Design review of a minibinder against bacterial flavodoxin

The target is a bacterial flavodoxin, with this sequence: MQVGLFYGTNTGNTETVAQMLAEELKSSGFEVDVLDMASAAVDDMSGFDNIIIACPTWNDGELQDDWDAVFAEFERFDFSGKKVAFLGLGDQDGYPDNFLDALGTLAKPVLKNGGTIVGYWSTDGYDFSESTAIGENGKFYGLGIDQDNQEDLTEERIKTWVAQLKSEF

The starting design is a helical minibinder of 66 residues: MTELERAKQRGLEYLEEAEKEGTLRAYGRAFRDLYLENKDNLPLFYQAADYMFEKLEEAGIKPSRQ

Backbone model:
Amino acid sequence: MQVGLFYGTNTGNTETVAQMLAEELKSSGFEVDVLDMASAAVDDMSGFDNIIIACPTWNDGELQDDWDAVFAEFERFDFSGKKVAFLGLGDQDGYPDNFLDALGTLAKPVLKNGGTIVGYWSTDGYDFSESTAIGENGKFYGLGIDQDNQEDLTEERIKTWVAQLKSEF
Amino acid sequence: MTELERAKQRGLEYLEEAEKEGTLRAYGRAFRDLYLENKDNLPLFYQAADYMFEKLEEAGIKPSRQ
């Protein structure tokens, strides 16, 4: 099964987590293409039926710079027939009112434009105040990773999420 | 200059450019610019980035680390 993993990073942390995810996906039988949004285009997503979007939340709920730069193109992209999973990095202690907000910002155009979100993730185990990344089903639109406060949970969360994605892609 | 000293100096140059705007988002871009120059040597980038975070902390500025 082929997956396109598109990430944006300012500090390299999202790339590090995206590579951990890519390794787990490959060991679980996925064929994974990893694309850095600094050089990729939104139209590159047209080559994949299964897409993973990795985006950290910056400051008070802002998109990472490369995702922000392509957001207008992203908002109009046709996601019909595509399954999209989200991986978000956030700091639940430092930014408790904006935890994973970038996932909410990116998930809404996917839903509006015909995409199917897979990989919904429980909010259990996180300690935050507010997030725009929670869907109508009460779950995060995707996997939340907190390298600042919960780094020791990252590997297990990735393994669990990949097992979930094997059934949902 | 060592490779690390050169990367740290480049990081400081990006922080000086960001200071002209003076926003947390501009400081975040300084890290992105250095990251892009050093994608083939992430351990080097992380050391220079740690130095940049130290300098911002000395100035009372704390952008996201994600």

The site centres on the target's T9 to G12 loop, flanked by an acidic patch (E62, D65, D66, D68) and by the aromatic W58 and Y95. The binder lays its second helix along the loop and the acidic patch, meets the loop again with its third helix, and extends its C-terminal tail toward target W58 and G90. All structures and binding outcomes here are predicted rather than measured.

Candidate 1 makes the mutation F53->H and is predicted to bind more weakly than the starting design. Binder F53, in the third helix, only grazes target T11, yet with histidine the complex cannot be modelled reliably. So marginal a contact explains little, and the phenylalanine may instead support the binder's fold.

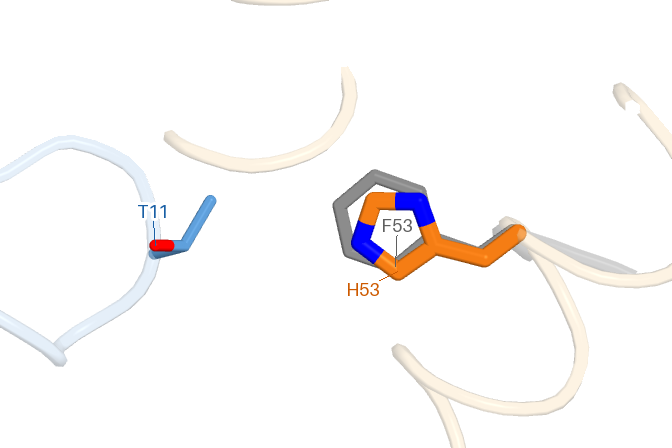
F53->H beside target T11, with the old side chain in gray, the new one in orange and the target in blue. Each close-up shows one of several predicted models, with close polar atoms joined by dashes; the description keeps to bonds found in a majority of the models.

Candidate 2 pairs F31->K with L36->F and is predicted to bind much more weakly. In the starting design's second helix, F31 rests against target T11 and L36 brushes target A38; the variant has no dependable placement. A charge in place of the ring could be costly, though the added bulk at 36 may also contribute.

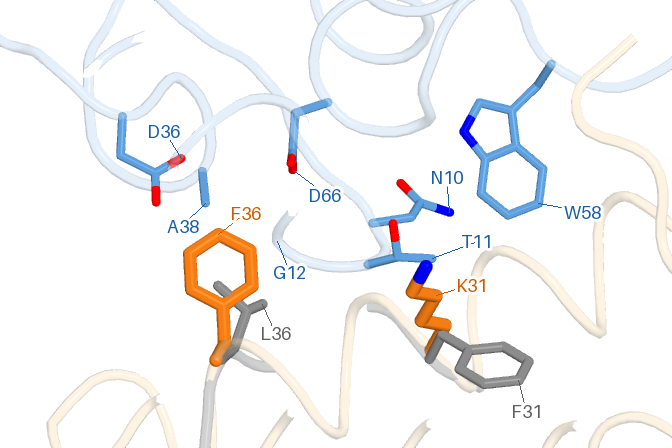
F31->K and L36->F laid onto the earlier pose, near target N10, T11, A38 and W58.

With L36->F, S64->T and R65->N, candidate 3 is predicted to bind far more weakly. Beyond the light touch of binder L36 on target A38, the mutations affect the tail, where S64 meets target W58 and hydrogen-bonds to target N59, and the R65 backbone bonds to target T11 and N13. No convincing complex emerges, so the cause stays open.

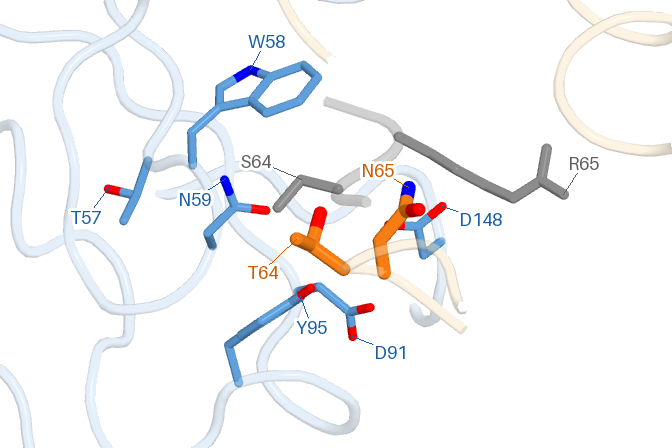
S64->T and R65->N laid onto the earlier pose, near target W58, N59, D91 and Y95.

Candidate 4 carries R25->H and L42->N, and predicted binding is much weaker. Binder R25 forms salt bridges with target E62, D65 and D68, whereas binder L42 only skims target E15. The variant's placement is uncertain, but a shorter, mostly neutral histidine probably serves the acidic patch poorly.

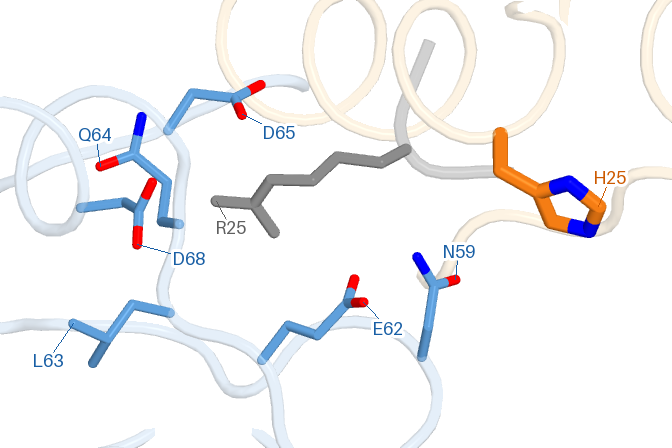
R25->H laid onto the earlier pose, facing target E62, D65 and D68.

Candidate 5 combines L42->S and F53->Y and is also predicted to bind much more weakly. The original residues scarcely reach target E15 and T11, respectively, and the variant cannot be placed with confidence. The contacts do not explain the loss; making the third helix more polar may disturb its packing.

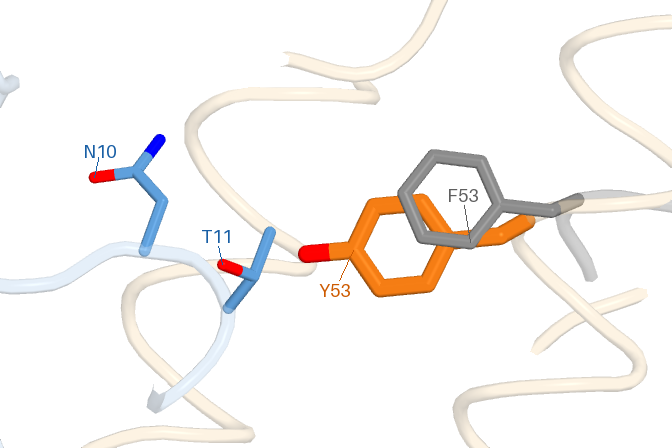
F53->Y laid onto the earlier pose, beside target N10 and T11.

Candidate 6 introduces A7->L and A49->R and is predicted to bind much more tightly than the starting design. Binder A49 has no stable target contact, but arginine lies against target T11 and hydrogen-bonds to its backbone and to target N13. Binder position 7 stays off the interface. The arginine's reach is the likelier cause, although leucine could help the fold. Both mutations carry forward in the best design so far.

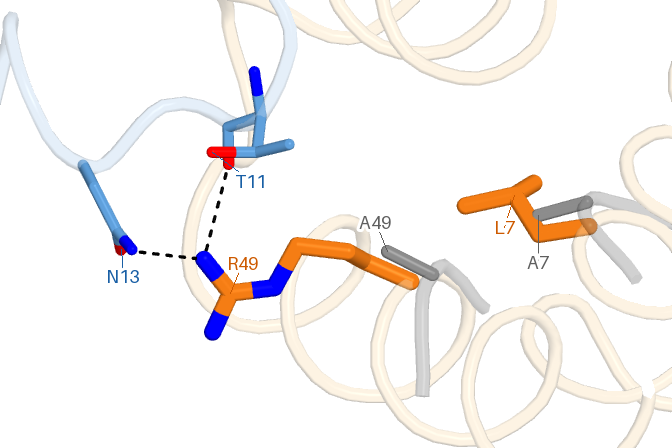
A49->R and A7->L, with target T11 and N13.

Candidate 7 makes F31->E alone and is predicted to bind far more weakly than candidate 6. The ring that covers target T11 is gone, and no reliable complex remains. A carboxylate is probably hard to bury here, especially against an already acidic target.

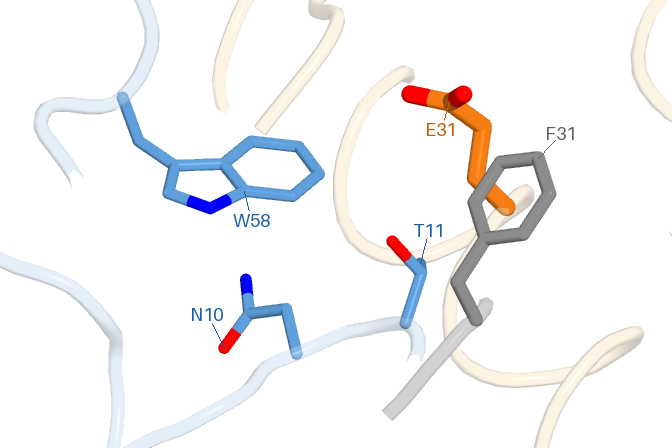
F31->E near target N10, T11 and W58.

For candidate 8, with L24->H, K39->N and K62->M, the prediction is much weaker binding. Binder H24 keeps the leucine's contact with target N59 and adds a hydrogen bond. However, replacing the lysines removes the salt bridge from 39 to target D36 and the backbone bond from 62 to target Y95. Losing positive charge plausibly outweighs the new bond.

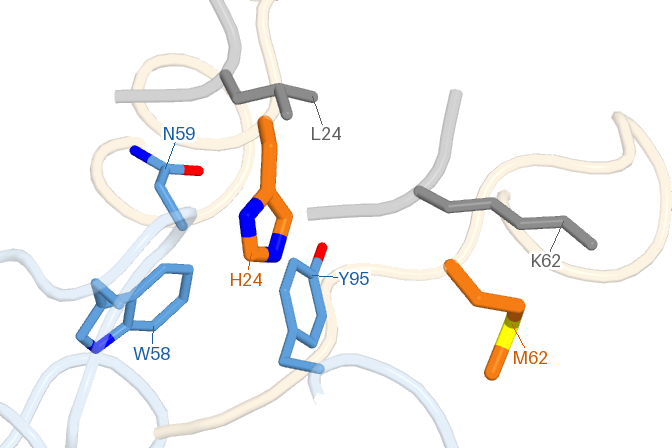
L24->H and K62->M near target W58, N59 and Y95.

Candidate 9 changes the binder's terminal residue, Q66->R, and is predicted to bind more weakly. Arginine still lies against target L89 and G90, but trades the glutamine's hydrogen bonds to target D148 and the G90 backbone for a bond to the target's T57 backbone. Glutamine's geometry seems to matter more here than added charge.

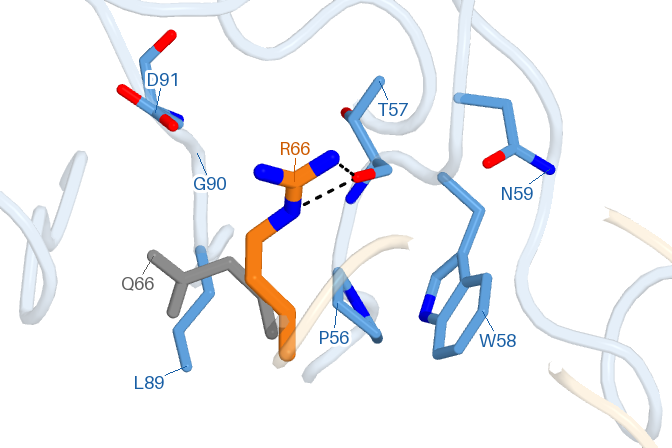
Q66->R among target T57, W58, L89 and G90.

Candidate 10 brings together L42->Y, Y46->H and P63->Y, and is predicted to bind more weakly. Binder Y42 gains a hydrogen bond to target E15, while Y63 stays as loosely engaged as the proline. Binder H46 loses the tyrosine's packing against target G12 and its bonds to target G12 and T16. Uncovering G12 may be the cost, though binder R25 and R32 also lose some contact with the acidic patch.

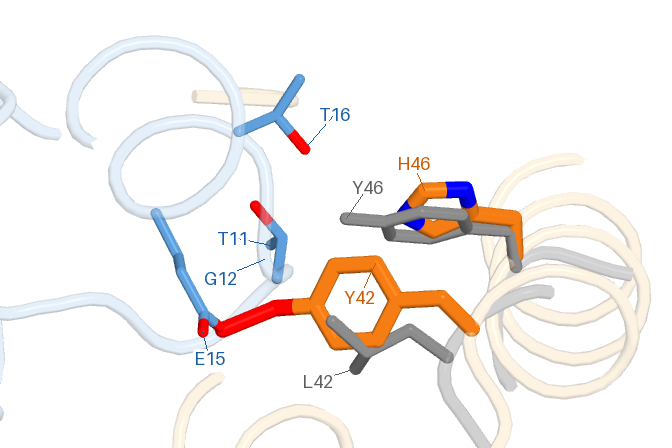
Y46->H and L42->Y beside target G12, E15 and T16.

F31->N and R65->V make up candidate 11, which is predicted to bind much more weakly. Binder N31 gives up target T11 and only brushes target N10, and binder V65 lacks the arginine's backbone bonds to target T11 and N13. Both changes appear to loosen the hold on the central loop, and their shares cannot be separated.

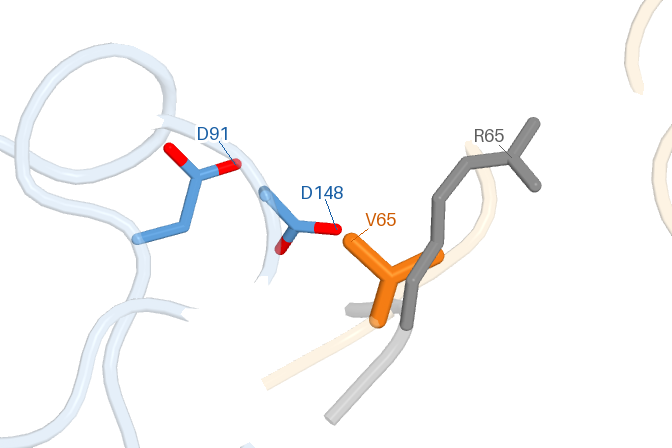
R65->V near target D91 and D148.

Candidate 12, F31->L, is predicted to bind about as tightly as candidate 6, which remains the best design so far. Leucine sits against target T11 as phenylalanine does. Set beside the lysine, glutamate and asparagine variants, this suggests that binder position 31 needs a hydrophobic side chain, which need not be aromatic.

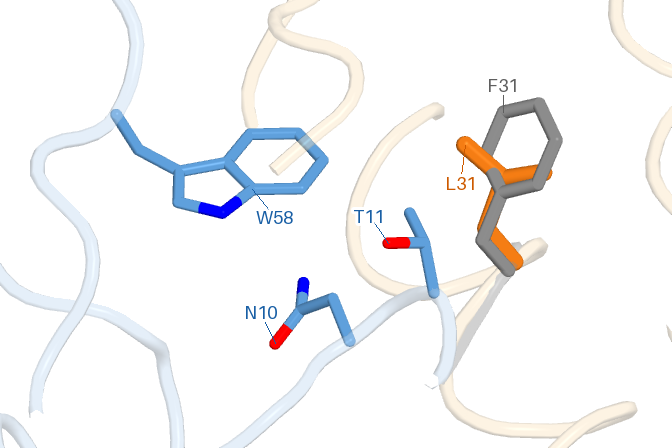
F31->L near target N10, T11 and W58.

Candidate 13 carries R29->F, F53->M and R65->Q, and is predicted to bind far more weakly. Binder F29 leans on target D65, which the arginine only grazes in candidate 6, and M53 keeps the contact with target T11. Binder Q65 leaves target T11 and N13 for target T57, G90, D91, Y95 and N98, while binder L24 loses target N59. The rearranged tail may fit less well, or removing arginines near an acidic surface may be responsible.

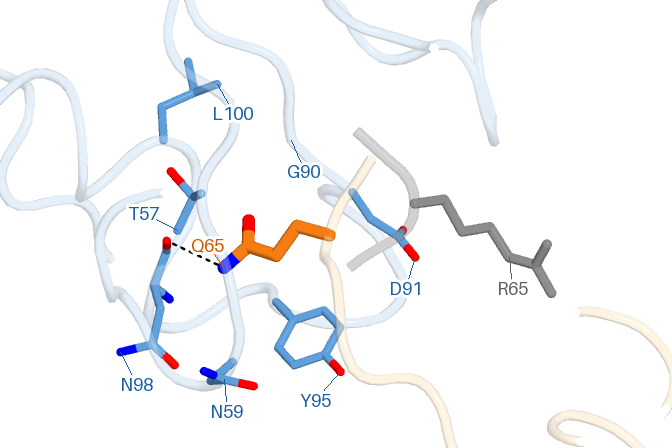
R65->Q with the old binder laid onto the new pose, near target T57, D91, Y95 and N98.

With P63->I, candidate 14 is predicted to bind more tightly. The proline only skirts target W58, N59 and Y95, whereas isoleucine settles against the W58 ring. Neighbouring binder K62 shifts its hydrogen bonding from target Y95 to the G94 backbone and now lies along Y95. Better hydrophobic contact is a likely reason, perhaps helped by a freer backbone. This becomes the best design so far.

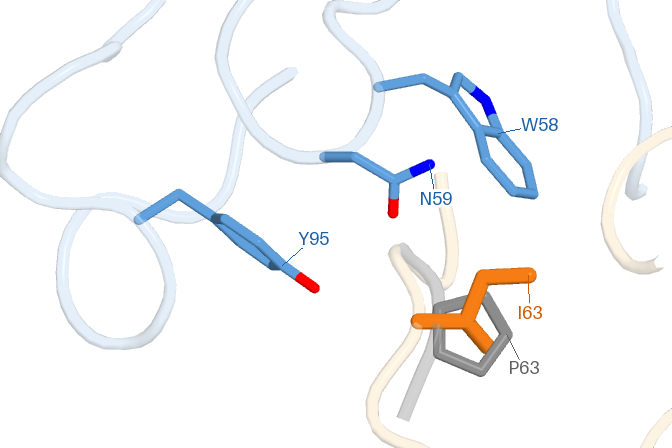
P63->I beside target W58, N59 and Y95.

Candidate 15 makes L34->F, and predicted binding is essentially unchanged. Neither side chain holds a lasting contact with the target, and the loss of the bond from binder Y35 to target Y7 carries no evident cost. Candidate 14 is kept.

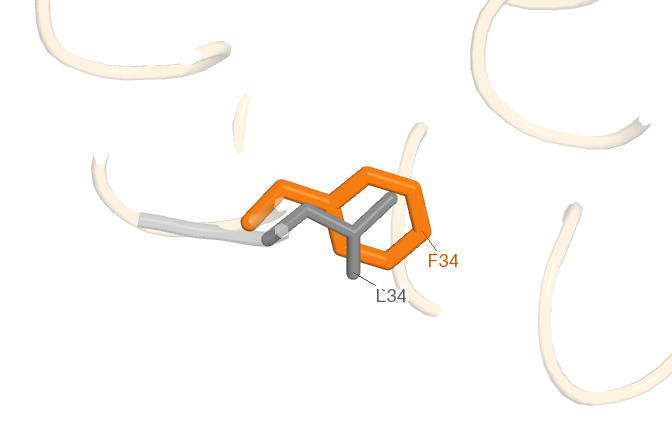
L34->F, with no target residue close enough to draw.

Candidate 16 combines R49->H, S64->W and Q66->L and is predicted to bind much more weakly. Binder H49 holds target T11 but no longer reaches N13. Binder W64 spreads over target W58, N59 and Y95 without the serine's hydrogen bonds to N59, and binder L66 abandons target G90 and D148 for P56 and W58. The added nonpolar contact apparently fails to repay the lost polar bonds.

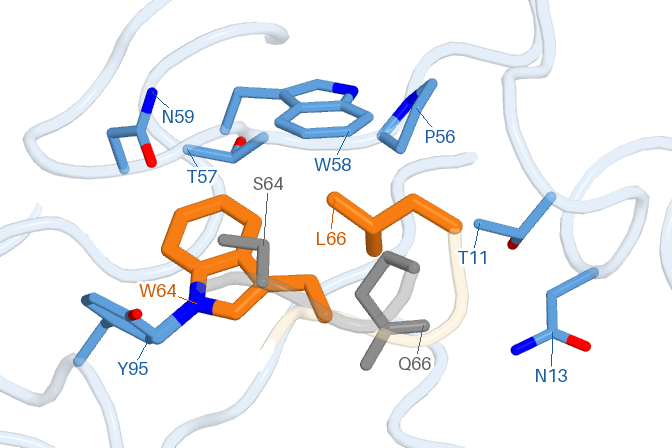
Q66->L and S64->W among target P56, W58, N59 and Y95.

Candidate 17 combines R25->K, L34->F and Y46->F and is predicted to bind more tightly. Binder K25 keeps the salt bridges to target D65 and D68 while releasing E62 and L63. Binder F46 still covers target G12, without the hydroxyl's bonds to target G12 and T16, and F34 stays off the interface. The contacts do not explain the gain. Since L34->F is neutral alone, one or both of the other mutations probably contribute. All three pass into the best design so far.

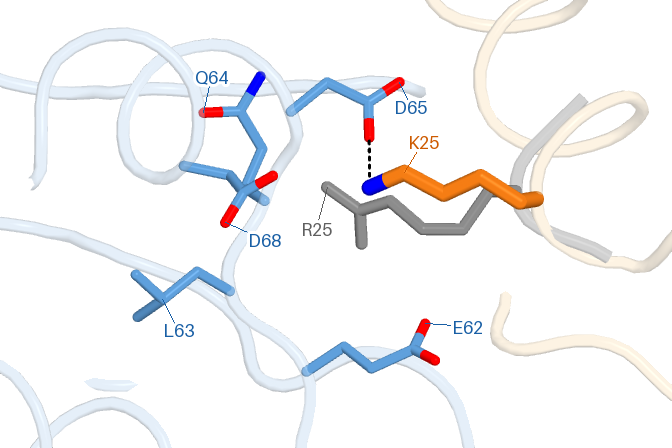
R25->K facing target E62, D65 and D68.

L42->Y, R49->E and Q66->F give candidate 18, predicted to bind more weakly than candidate 17. Binder Y42 loses the leucine's light touch on target E15, and E49 keeps its packing against target T11 but none of the arginine's hydrogen bonds. Binder F66 moves from target G90 and D148 toward N10, P56 and W58. The salt bridges of binder K25 and K39 also disappear, so the damage may be spread across the interface.

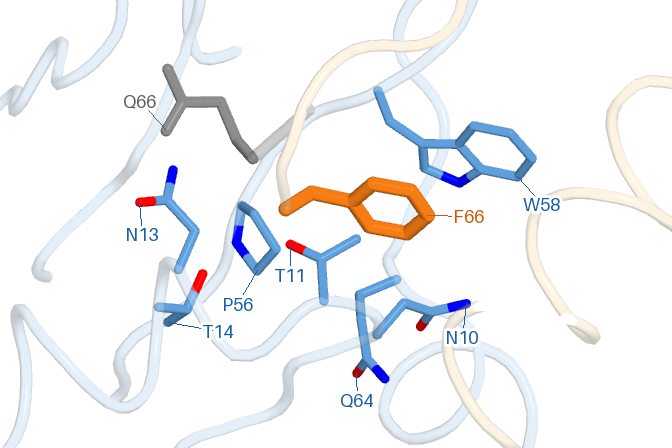
Q66->F among target N10, T11, P56, W58 and Q64.

Candidate 19 pairs R32->M with F45->Q, and predicted binding is much weaker. Binder M32 retains the backbone bond to target N10 but cannot form the arginine's salt bridge to target D66. Binder Q45 hardly reaches target T11, against which the phenylalanine rests. Either loss could account for the result.

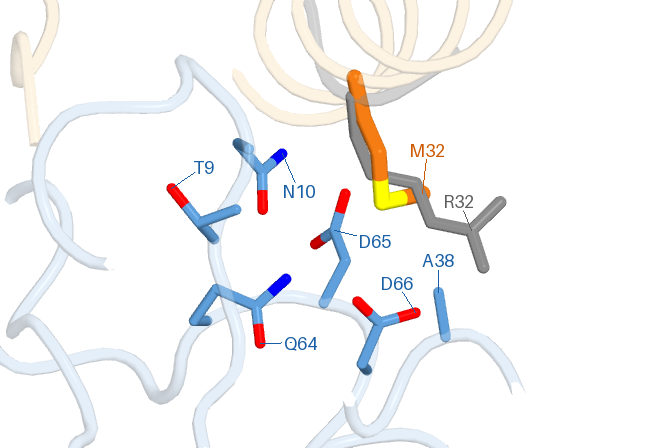
R32->M near target N10, D65 and D66.

The best design overall is candidate 17, which carries A7->L, R25->K, L34->F, Y46->F, A49->R and P63->I. Its interface is modelled with confidence, and it is predicted to bind much more tightly than the starting design.

Its sequence is: MTELERLKQRGLEYLEEAEKEGTLKAYGRAFRDFYLENKDNLPLFFQARDYMFEKLEEAGIKISRQ

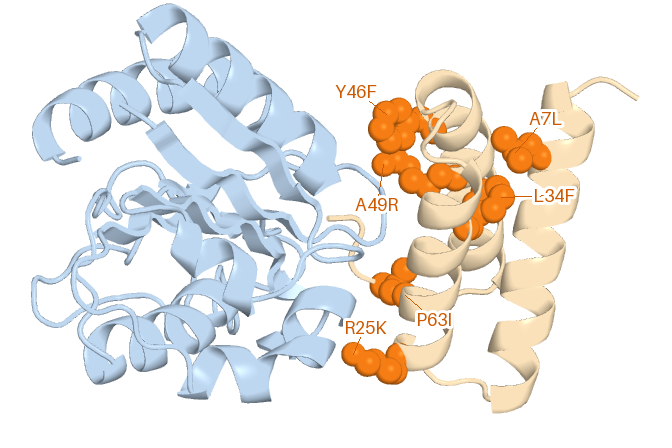
The whole final complex, with the target in pale blue, the binder in pale orange and the side chains that differ from the start as orange spheres.

The predictions favor a binder that surrounds target T11 and G12 with hydrophobic side chains: phenylalanine or leucine at binder position 31, and phenylalanine at 45, 46 and 53. Arginine at 49 adds hydrogen bonds to target T11 and N13 and accompanies the largest gain. Positive charge is favored opposite the target's acids, with lysine or arginine at 25 facing target D65 and D68, arginine at 32 facing target D66, and lysine at 39 facing target D36. In the tail, the models prefer isoleucine at 63 against target W58, serine at 64 bonded to target N59, arginine at 65 with its backbone on the central loop, and glutamine at 66 reaching target G90 and D148.

Single mutations support the preferences at binder positions 31, 53, 63 and 66, and the rest are inferred from combinations. The predictions argue against polar or charged residues at 31, histidine at 53, removing the basic residues that face the target's acids, and trading the tail's hydrogen bonds for bulk, even when the larger side chain finds new contacts.